Substitutions in a minibinder against a DUF488 domain-containing protein

The binder covered a surface of the target, a DUF488 domain-containing protein, where one face of a helix and the neighbouring loops presented leucines and isoleucines among acidic side chains. All structures were modelled, and the effect of each substitution on binding was computed rather than measured.

Target sequence: MYHAGSTLKPFNLRRCAYMSLQTLPIKQPRSIIDGLRISVMSRHTLSDGKTLDPEITNNLFDIHLPELGPPPKLVGGYYRREVSWSEFVVKYLEYIRQEEVIIILWDLILLSQEINVTLLCIENSPQFCHRRLLAQECQRLSSQVDVNIL

Starting binder, 65 residues: MPNIFEAFRRRFLNADDAELDEEYLSLIARALRERFPRFFSGPSGSRIAGVLVRLFLRILRRRAA

Folding the sequences together gives this model.
């Protein structure tokens, strides 16, 4: 029996967190476990910020929320190496914590309690990608969110 | 930008904050159920629709500004 003779874990939190919020690269093919796929890219363009990326097709995502992507000046500054990753993190977190943006994060949190939600952006690794920061901020706001960062 | 928000924008171009009555919300929820039937067939369907409707109204207002 699992909990016989063991240290108690927060029983309600682990048992109630059956749905998840995850991140993935947008070009990874859809899987049924992804649930609602939300692109959080500011633009679906190539690195020039102008040319539409022909590999980002409508079947890769259910909803596009550029409102959760980095503001244009911030993403451009990072691309041009005018902004370090550490500066990007500070400014991006400041942006998503604004009243009119953070309320959208709460909508994602509430959705993730009922269905799987997947946040998508272009980077193969989440290490230097705003999708990770966004998912981590959702978890900071609500301990009930089960986050899987890929 | 191929997403459900563009489909709703054309229908609700003149909508203001004060126009969110139950008939309006029901129309949005029905459209979302038709667009995403896989999320609405279970026992949580009305709660999912409620959250999605709020999200879409919030985004529509932001994009209209």
């Amino acid at each position: 029996m699992y909990h016989a003779g063991s240290t108690l874990k927060p029983f309600n939190l682990r048992r109630c967190a059956y749905m998840s919020l995850q991140t993935l690269p947008i070009k990874q093919p859809r899987s049924i476990i992804d649930g609602l796929r939300i692109s959080v890219m500011s633009r679906h363009t190539l690195s020039d910020g102008k040319t539409l990326d022909p590999e980002i097709t409508n079947n890769l995502f259910d909803i596009h929320l550029p409102e959760l992507g980095p503001p244009p000046k911030l993403v451009g500054g990072y691309y041009r190496r005018e902004v370090s990753w550490s500066e990007f993190v500070v400014k991006y977190l400041e942006y998503i914590r604004q009243e009119e943006v953070i309320i959208i994060l709460w909508d994602l949190i509430l959705l993730s309690q009922e269905i799987n939600v997947t946040l998508l952006c272009i980077e193969n690794s989440p290490q230097f990608c705003h999708r990770r920061l966004l998912a981590q901020e959702c978890q900071r706001l609500s301990s009930q969110v089960d986050v899987n960062i890929l | 930008m191929p997403n459900i928000f563009e489909a709703f924008r054309r229908r609700f171009l003149n909508a203001d904050d004060a126009e969110l009555d139950e008939e309006y919300l029901s129309l949005i929820a029905r459209a979302l159920r038709e667009r995403f039937p896989r999320f609405f067939s279970g026992p949580s369907g009305s709660r999912i629709a409620g959250v999605l409707v709020r999200l879409f109204l919030r985004i529509l207002r932001r994009r209209a500004a």

The binder's fourth helix supplied most of the starting interface, setting hydrophobic side chains against the target and forming salt bridges with its Glu67, Asp107 and Glu114. The third helix lay against target Leu36 and Asp62. Each step modified the baseline, meaning the best design up to that point, and was compared with it.

Step 1 made R58M in the binder's fourth helix, where Arg58 rested against target Ile103 and formed a salt bridge with Asp107. The predicted grip on the target loosened, and the substitution was dropped. The variant could not be placed reliably on the target, but loss of the charge pair was a plausible cause.

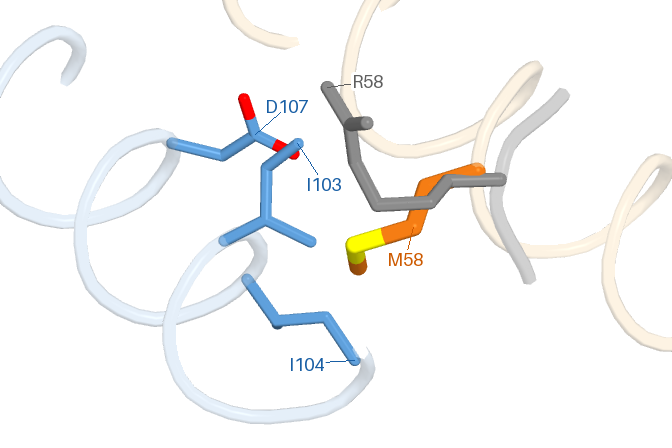
R58M is overlaid on the earlier pose, with the old side chain gray, the new one orange, and target Ile103, Ile104 and Asp107 blue. Dashes in these pictures mark polar contacts in a single prediction; the text counts only contacts that most of the models share.

Step 2 introduced N14D in the first helix, where Asn14 had no persistent target contact. It was predicted to benefit binding and entered the baseline. Asp14 also stayed clear of the target, while binder Phe39 replaced Phe36 against target Asp62. The contacts did not explain the gain.

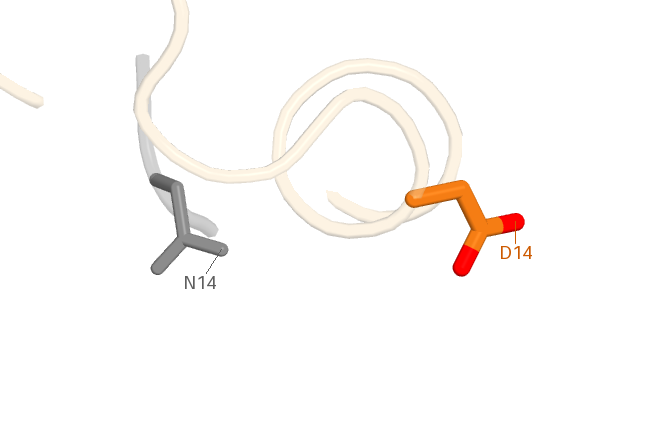
N14D is shown with the old binder overlaid on the new pose and no target residue nearby.

Step 3 tested L32Q at a second-helix leucine that did not engage the target. Binding was expected to be much weaker, and Leu32 was kept. No dependable pose emerged. A polar glutamine may have disturbed the packing among the binder's own helices.

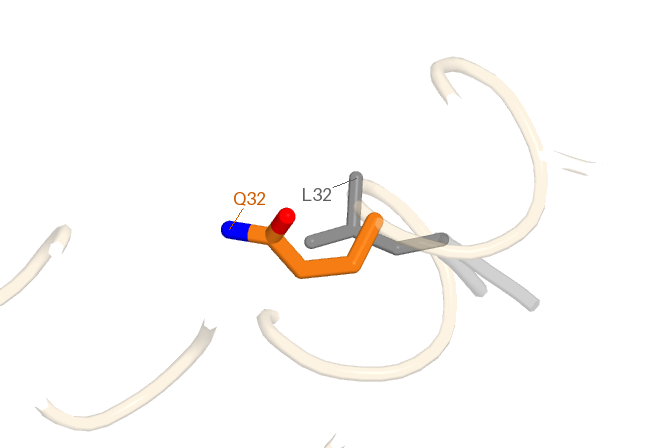
L32Q is shown with no target residue close enough to draw.

Step 4 combined F39S and L52K. Phe39, in the third helix, lay against target Leu36, Asp62 and Ile115, and Leu52, in the fourth, against Leu111. The modelled grip loosened greatly, and both were discarded. The variant's placement was uncertain. Making two hydrophobic contacts polar probably did the harm, although their shares could not be separated.

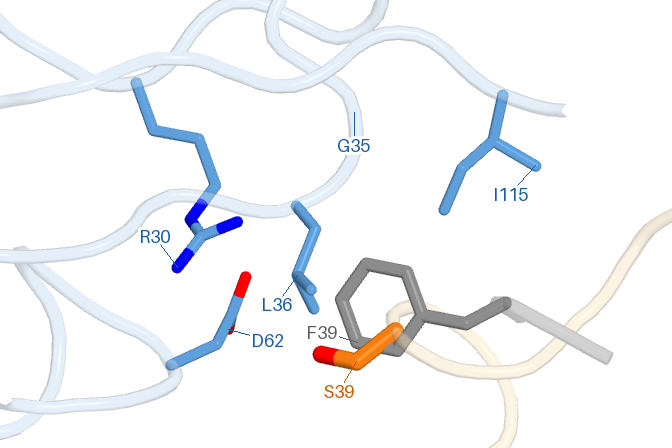
F39S is shown with target Arg30, Gly35, Leu36, Asp62 and Ile115.

Step 5 paired two loop substitutions, N3T and F36V. Asn3 grazed target Phe61 and Asp62, whereas Phe36 had no lasting contact. The pair was predicted to be detrimental and was not retained. Thr3 found no steady partner, Val36 took over from Phe39 at target Asp62, and binder Phe56 left target Ile63. This step alone could not assign the loss to either substitution.

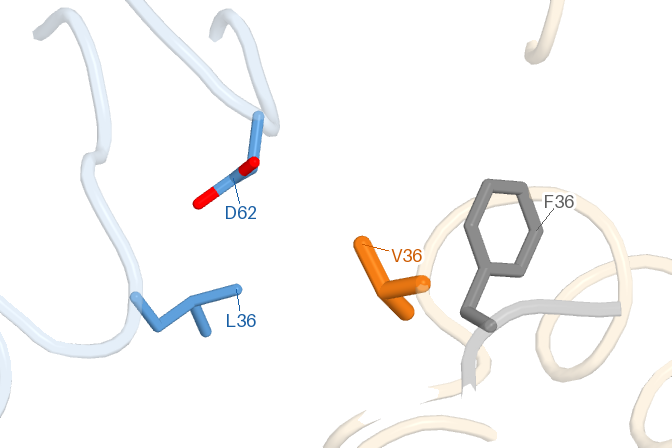
F36V, from the paired variant, is shown with target Leu36 and Asp62.

Step 6 applied F36V alone to that same non-contacting loop residue. Binding was expected to be weaker, and Phe36 stayed. Val36 again met target Asp62 as Phe39 lost it. F36V was therefore enough to cause a decline, perhaps because the aromatic ring helped position the adjoining third helix.

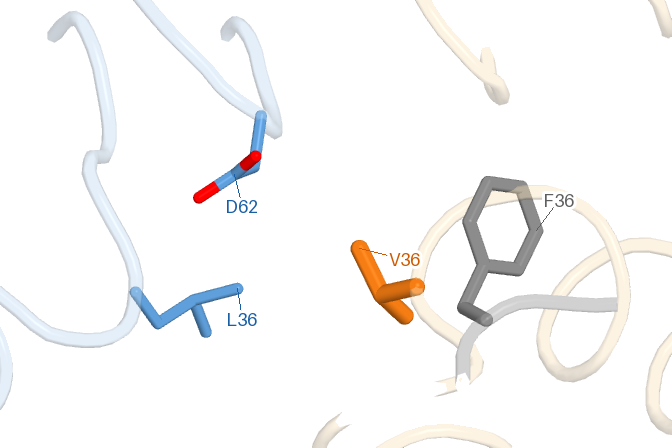
F36V alone is shown with target Leu36 and Asp62.

Step 7 made R58L and R62F in the fourth helix. Arg58 contacted target Ile103 and Asp107, while Arg62 leaned on Glu67 and hydrogen-bonded to Tyr95. The computed grip loosened, leaving the baseline unchanged. Leu58 kept target Ile103, and Phe62 reached Glu67, Glu100 and Val101. The added packing apparently did not repay the lost salt bridge and hydrogen bond on this acidic surface.

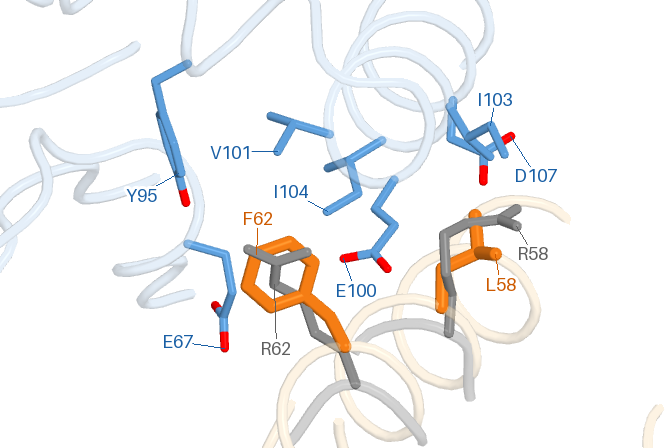
R62F and R58L are shown with target Glu67, Tyr95, Glu100, Val101, Ile103, Ile104 and Asp107.

Step 8 combined R38Q and R63Y. Arg38, in the third helix, formed a salt bridge with target Asp62 while touching the like-charged Arg30. Arg63, in the fourth, paired with target Glu67. The combination was predicted to be highly detrimental and was dropped. Neither new residue held a contact, and the binder shifted, suggesting that one or both salt bridges had fixed its position.

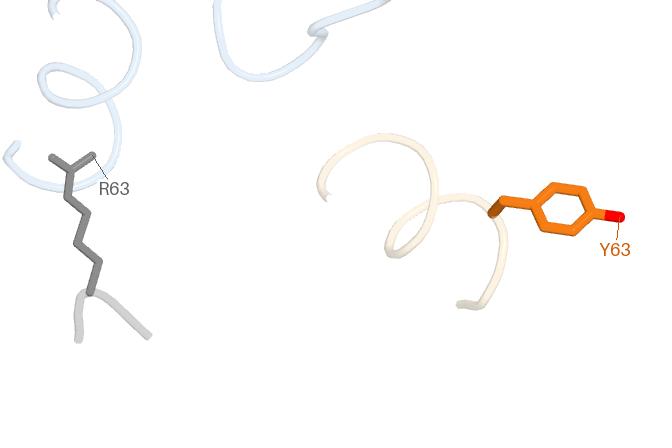
R63Y is shown with the old binder overlaid on the new pose and no target residue nearby.

Step 9 coupled R38Q with R63S, replacing the same partners of target Asp62 and Glu67. There was reason to expect much weaker binding, and both arginines were kept. Neither replacement engaged the target. Binder Arg35 picked up Asp62, but Arg58 lost its bridge to Asp107. Since small and large residues at position 63 both fared badly alongside Gln38, lost charge seemed a likelier cause than size.

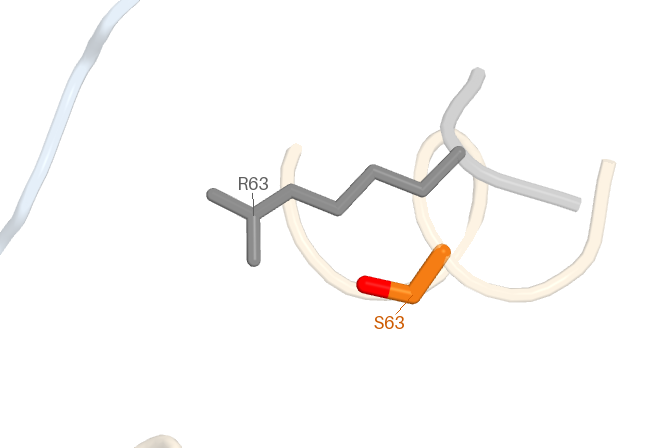
R63S is shown with the old binder overlaid on the new pose, without target neighbours.

Step 10 introduced F39Q and S44F. Phe39 covered target Leu36, Asp62 and Ile115, and the loop residue Ser44 hydrogen-bonded to Glu114. The predicted grip slackened, and the pair was set aside. Gln39 touched target Gly35 and Leu36 and hydrogen-bonded to Asp62, but Phe44 made no stable contact. The new bond presumably could not offset losing the ring at 39, the serine's bond, or both.

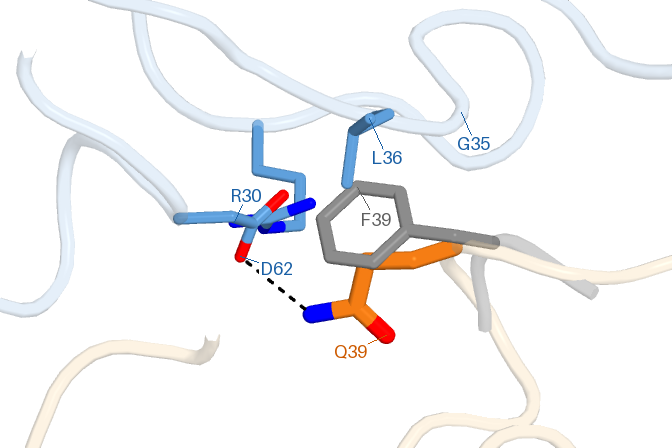
F39Q is shown with target Arg30, Gly35, Leu36 and Asp62, the old binder overlaid on the new pose.

Step 11 made V51L and R63M in the fourth helix, where Val51 sat against target Leu110 and Leu111 and Arg63 paired with Glu67. Together they were predicted to harm binding severely and were discarded. Leu51 kept both leucine contacts, while Met63 only brushed Glu67. The missing salt bridge was the likelier cause, though it was not isolated.

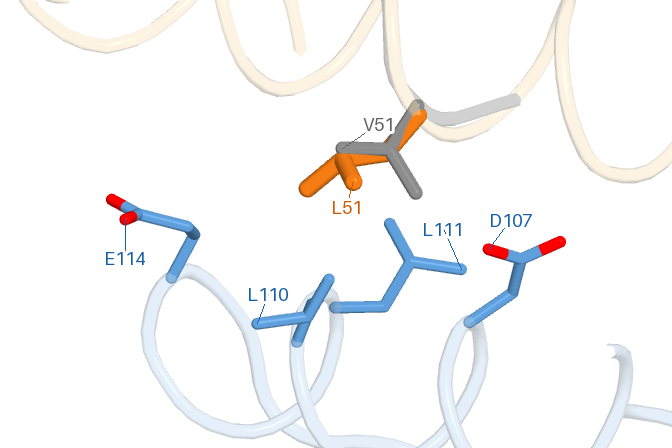
V51L is shown with target Asp107, Leu110, Leu111 and Glu114.

Step 12 combined N3T with I48V. Asn3 lightly touched target Phe61 and Asp62, and Ile48, in the fourth helix, lay against Glu114 and Ile115. Binding was expected to be stronger, and both joined the baseline. Val48 kept the same partners, while Thr3 now rested on target Asp62 and hydrogen-bonded to its backbone. Binder Phe5 regained target Ile63, and Arg62 moved its hydrogen bond from Tyr95 to the Glu100 backbone. Better anchoring of the binder's N-terminus may have helped, but neither substitution could be credited alone.

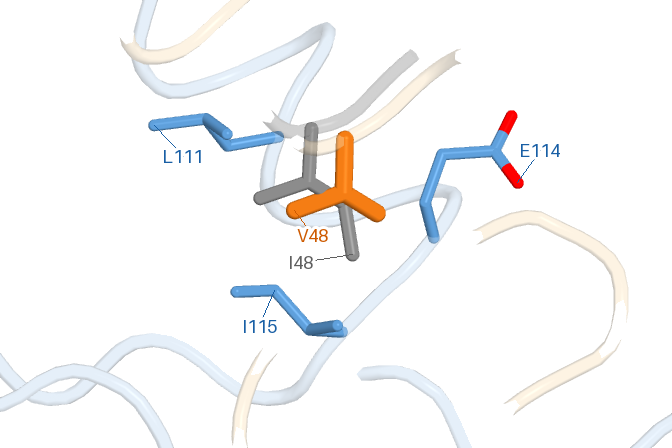
I48V is shown with target Leu111, Glu114 and Ile115.

Step 13 tested F56Y at a fourth-helix residue in contact with target Ile63. The modelled grip loosened, and Phe56 remained. Tyr56 did not hold that contact, and binder Thr3, Arg62 and Arg63 lost hydrogen bonds to the target backbone, although Ile4 gained one. The added hydroxyl probably suited this hydrophobic spot poorly.

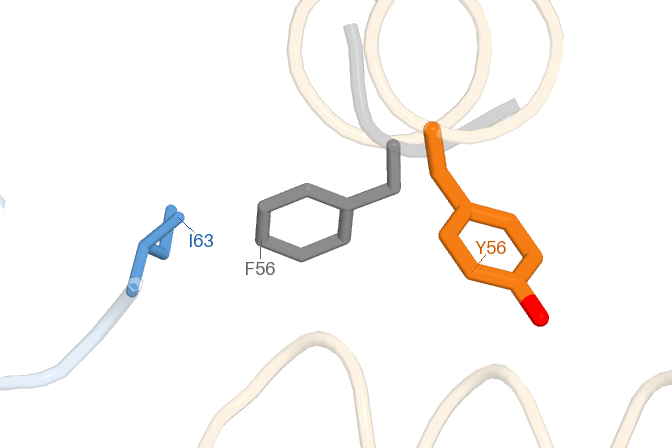
F56Y is shown with target Ile63.

Step 14 paired A31E with V51I. Ala31, in the second helix, had no regular target partner, and Val51 now touched only target Leu111. The pair was predicted to be beneficial and was carried forward. Glu31 stayed off the target, whereas Ile51 reached both Leu110 and Leu111. The larger side chain may have filled this patch better, although a contribution from Glu31 could not be excluded.

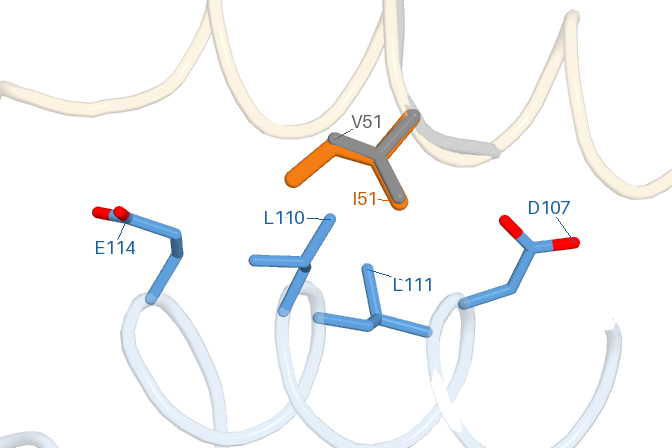
V51I is shown with target Asp107, Leu110, Leu111 and Glu114.

Step 15 applied L32Q to the updated baseline, in which Leu32 still lay outside the interface. There was reason to expect weaker binding, and the leucine was retained. Gln32 made no steady contact either, so the cause was presumably indirect, such as poorer packing within the binder.

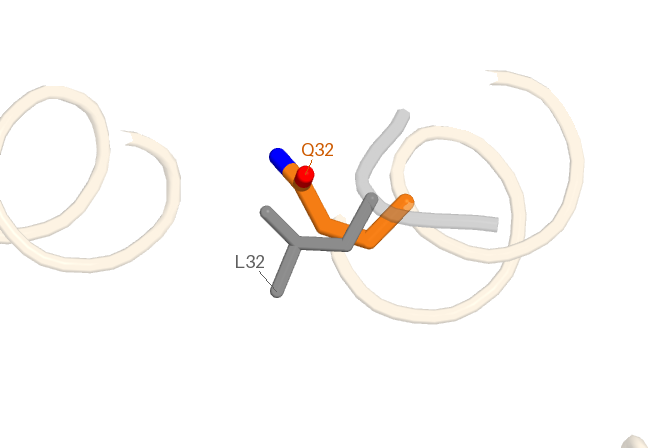
L32Q is shown with no target residue in range.

Step 16 made A15G in a loop and P37T in the third helix, at residues lacking consistent target contacts. The computed grip loosened sharply, and neither was kept. Both replacements stayed off the target, yet the binder shifted and Thr3 lost target Asp62. Adding glycine and removing proline can each free the backbone, which may have altered the binder's shape.

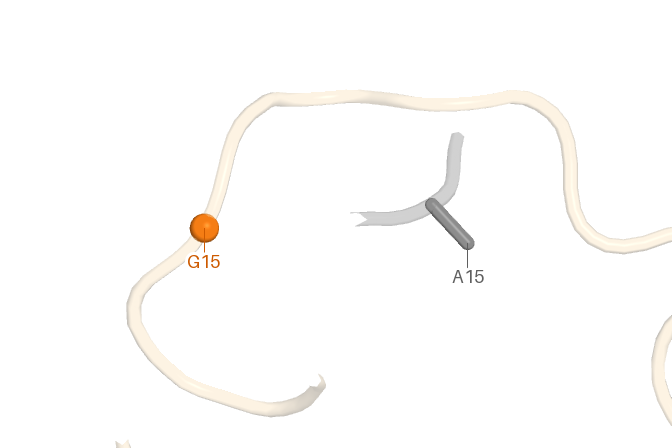
A15G is shown with the old binder overlaid on the new pose and no target residue nearby.

Step 17 introduced R58T at the arginine that contacted target Ile103 and paired with Asp107. It was predicted to impair binding and was dropped. Thr58 only skimmed Ile103, Ile104 and Asp107. Like methionine and leucine, threonine could not form the salt bridge, supporting the inference that this position needed positive charge.

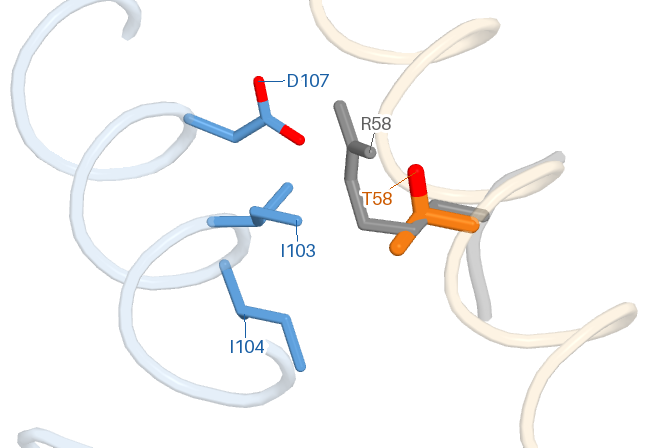
R58T is shown with target Ile103, Ile104 and Asp107.

Step 18 combined D17T and F39P. The loop residue Asp17 had no stable target contact, while Phe39 covered target Gly35, Leu36 and Asp62. Much weaker binding was expected, and the baseline stood. Pro39 scarcely reached Leu36 and Ile115, and binder Thr3 left Asp62. Proline probably offered too little surface and may have distorted the third helix, though D17T was not tested separately.

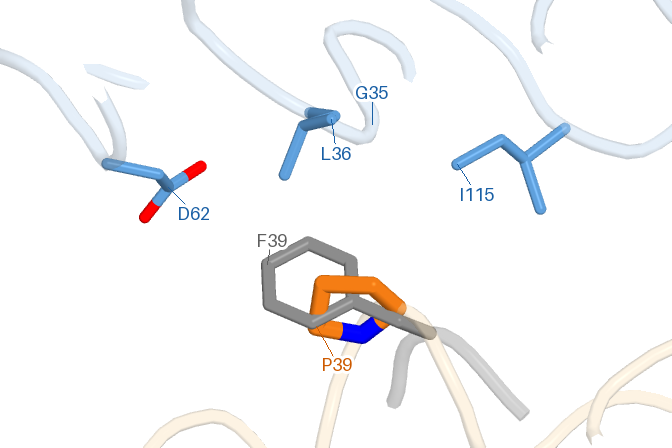
F39P is shown with target Gly35, Leu36, Asp62 and Ile115.

Step 19 paired L32Q with F40P, in the second and third helices, where neither original residue steadily touched the target. The predicted grip loosened greatly, and both were discarded. Pro40 met target Ile115, but binder Thr3 lost its hydrogen bond and Phe5 left target Ile63. L32Q had already been unfavorable alone, and a helical proline may have strained the fold further.

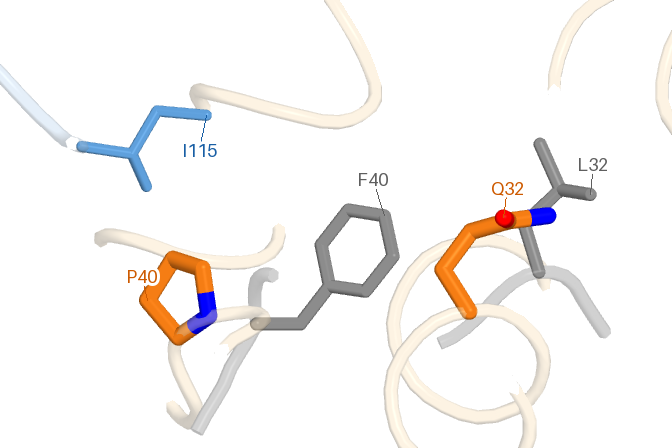
F40P and L32Q are shown with target Ile115.

The best design was the baseline set in step 14, carrying N3T, N14D, A31E, I48V and V51I. It was predicted to bind far better than the starting binder, and its interface was modelled with confidence.

Final binder: MPTIFEAFRRRFLDADDAELDEEYLSLIARELRERFPRFFSGPSGSRVAGILVRLFLRILRRRAA

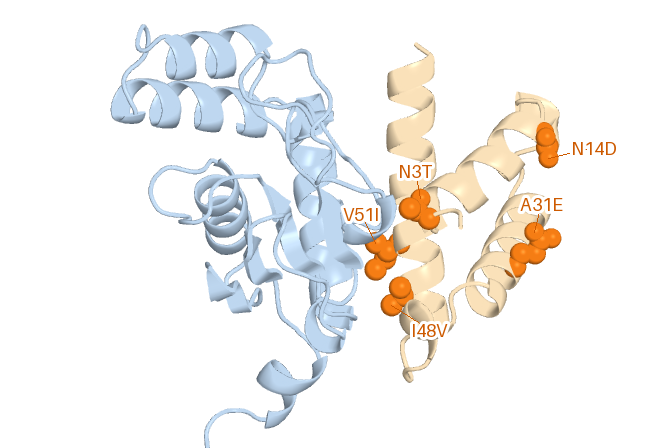
The final complex is shown with the target pale blue, the binder pale orange and the side chains that differ from the start as orange spheres.

Overall, the predictions favored a hydrophobic fourth-helix face bordered by positive charge. In the best design, binder Val48 lay against target Glu114 and Ile115, Ile51 and Leu52 covered the Leu110 and Leu111 patch, Phe56 met Ile63, and Ile59 reached Leu65 and Ile104. Binder arginines 38, 47, 58 and 63 paired with target Asp62, Glu114, Asp107 and Glu67, respectively. The evidence was most direct for Arg58, whereas Arg47 was never varied. The favored design also had an aromatic ring at position 39 over target Leu36, and small hydroxyl side chains at 3 and 44 to hydrogen-bond with the Asp62 backbone and Glu114.

The predictions disfavored neutral replacements for the interface arginines, polar groups at binder positions 39, 52 and 56, and new prolines in the third helix, although much of that evidence came from paired substitutions. They also favored keeping binder Leu32 and Phe36, hydrophobic residues that probably supported the interface from behind.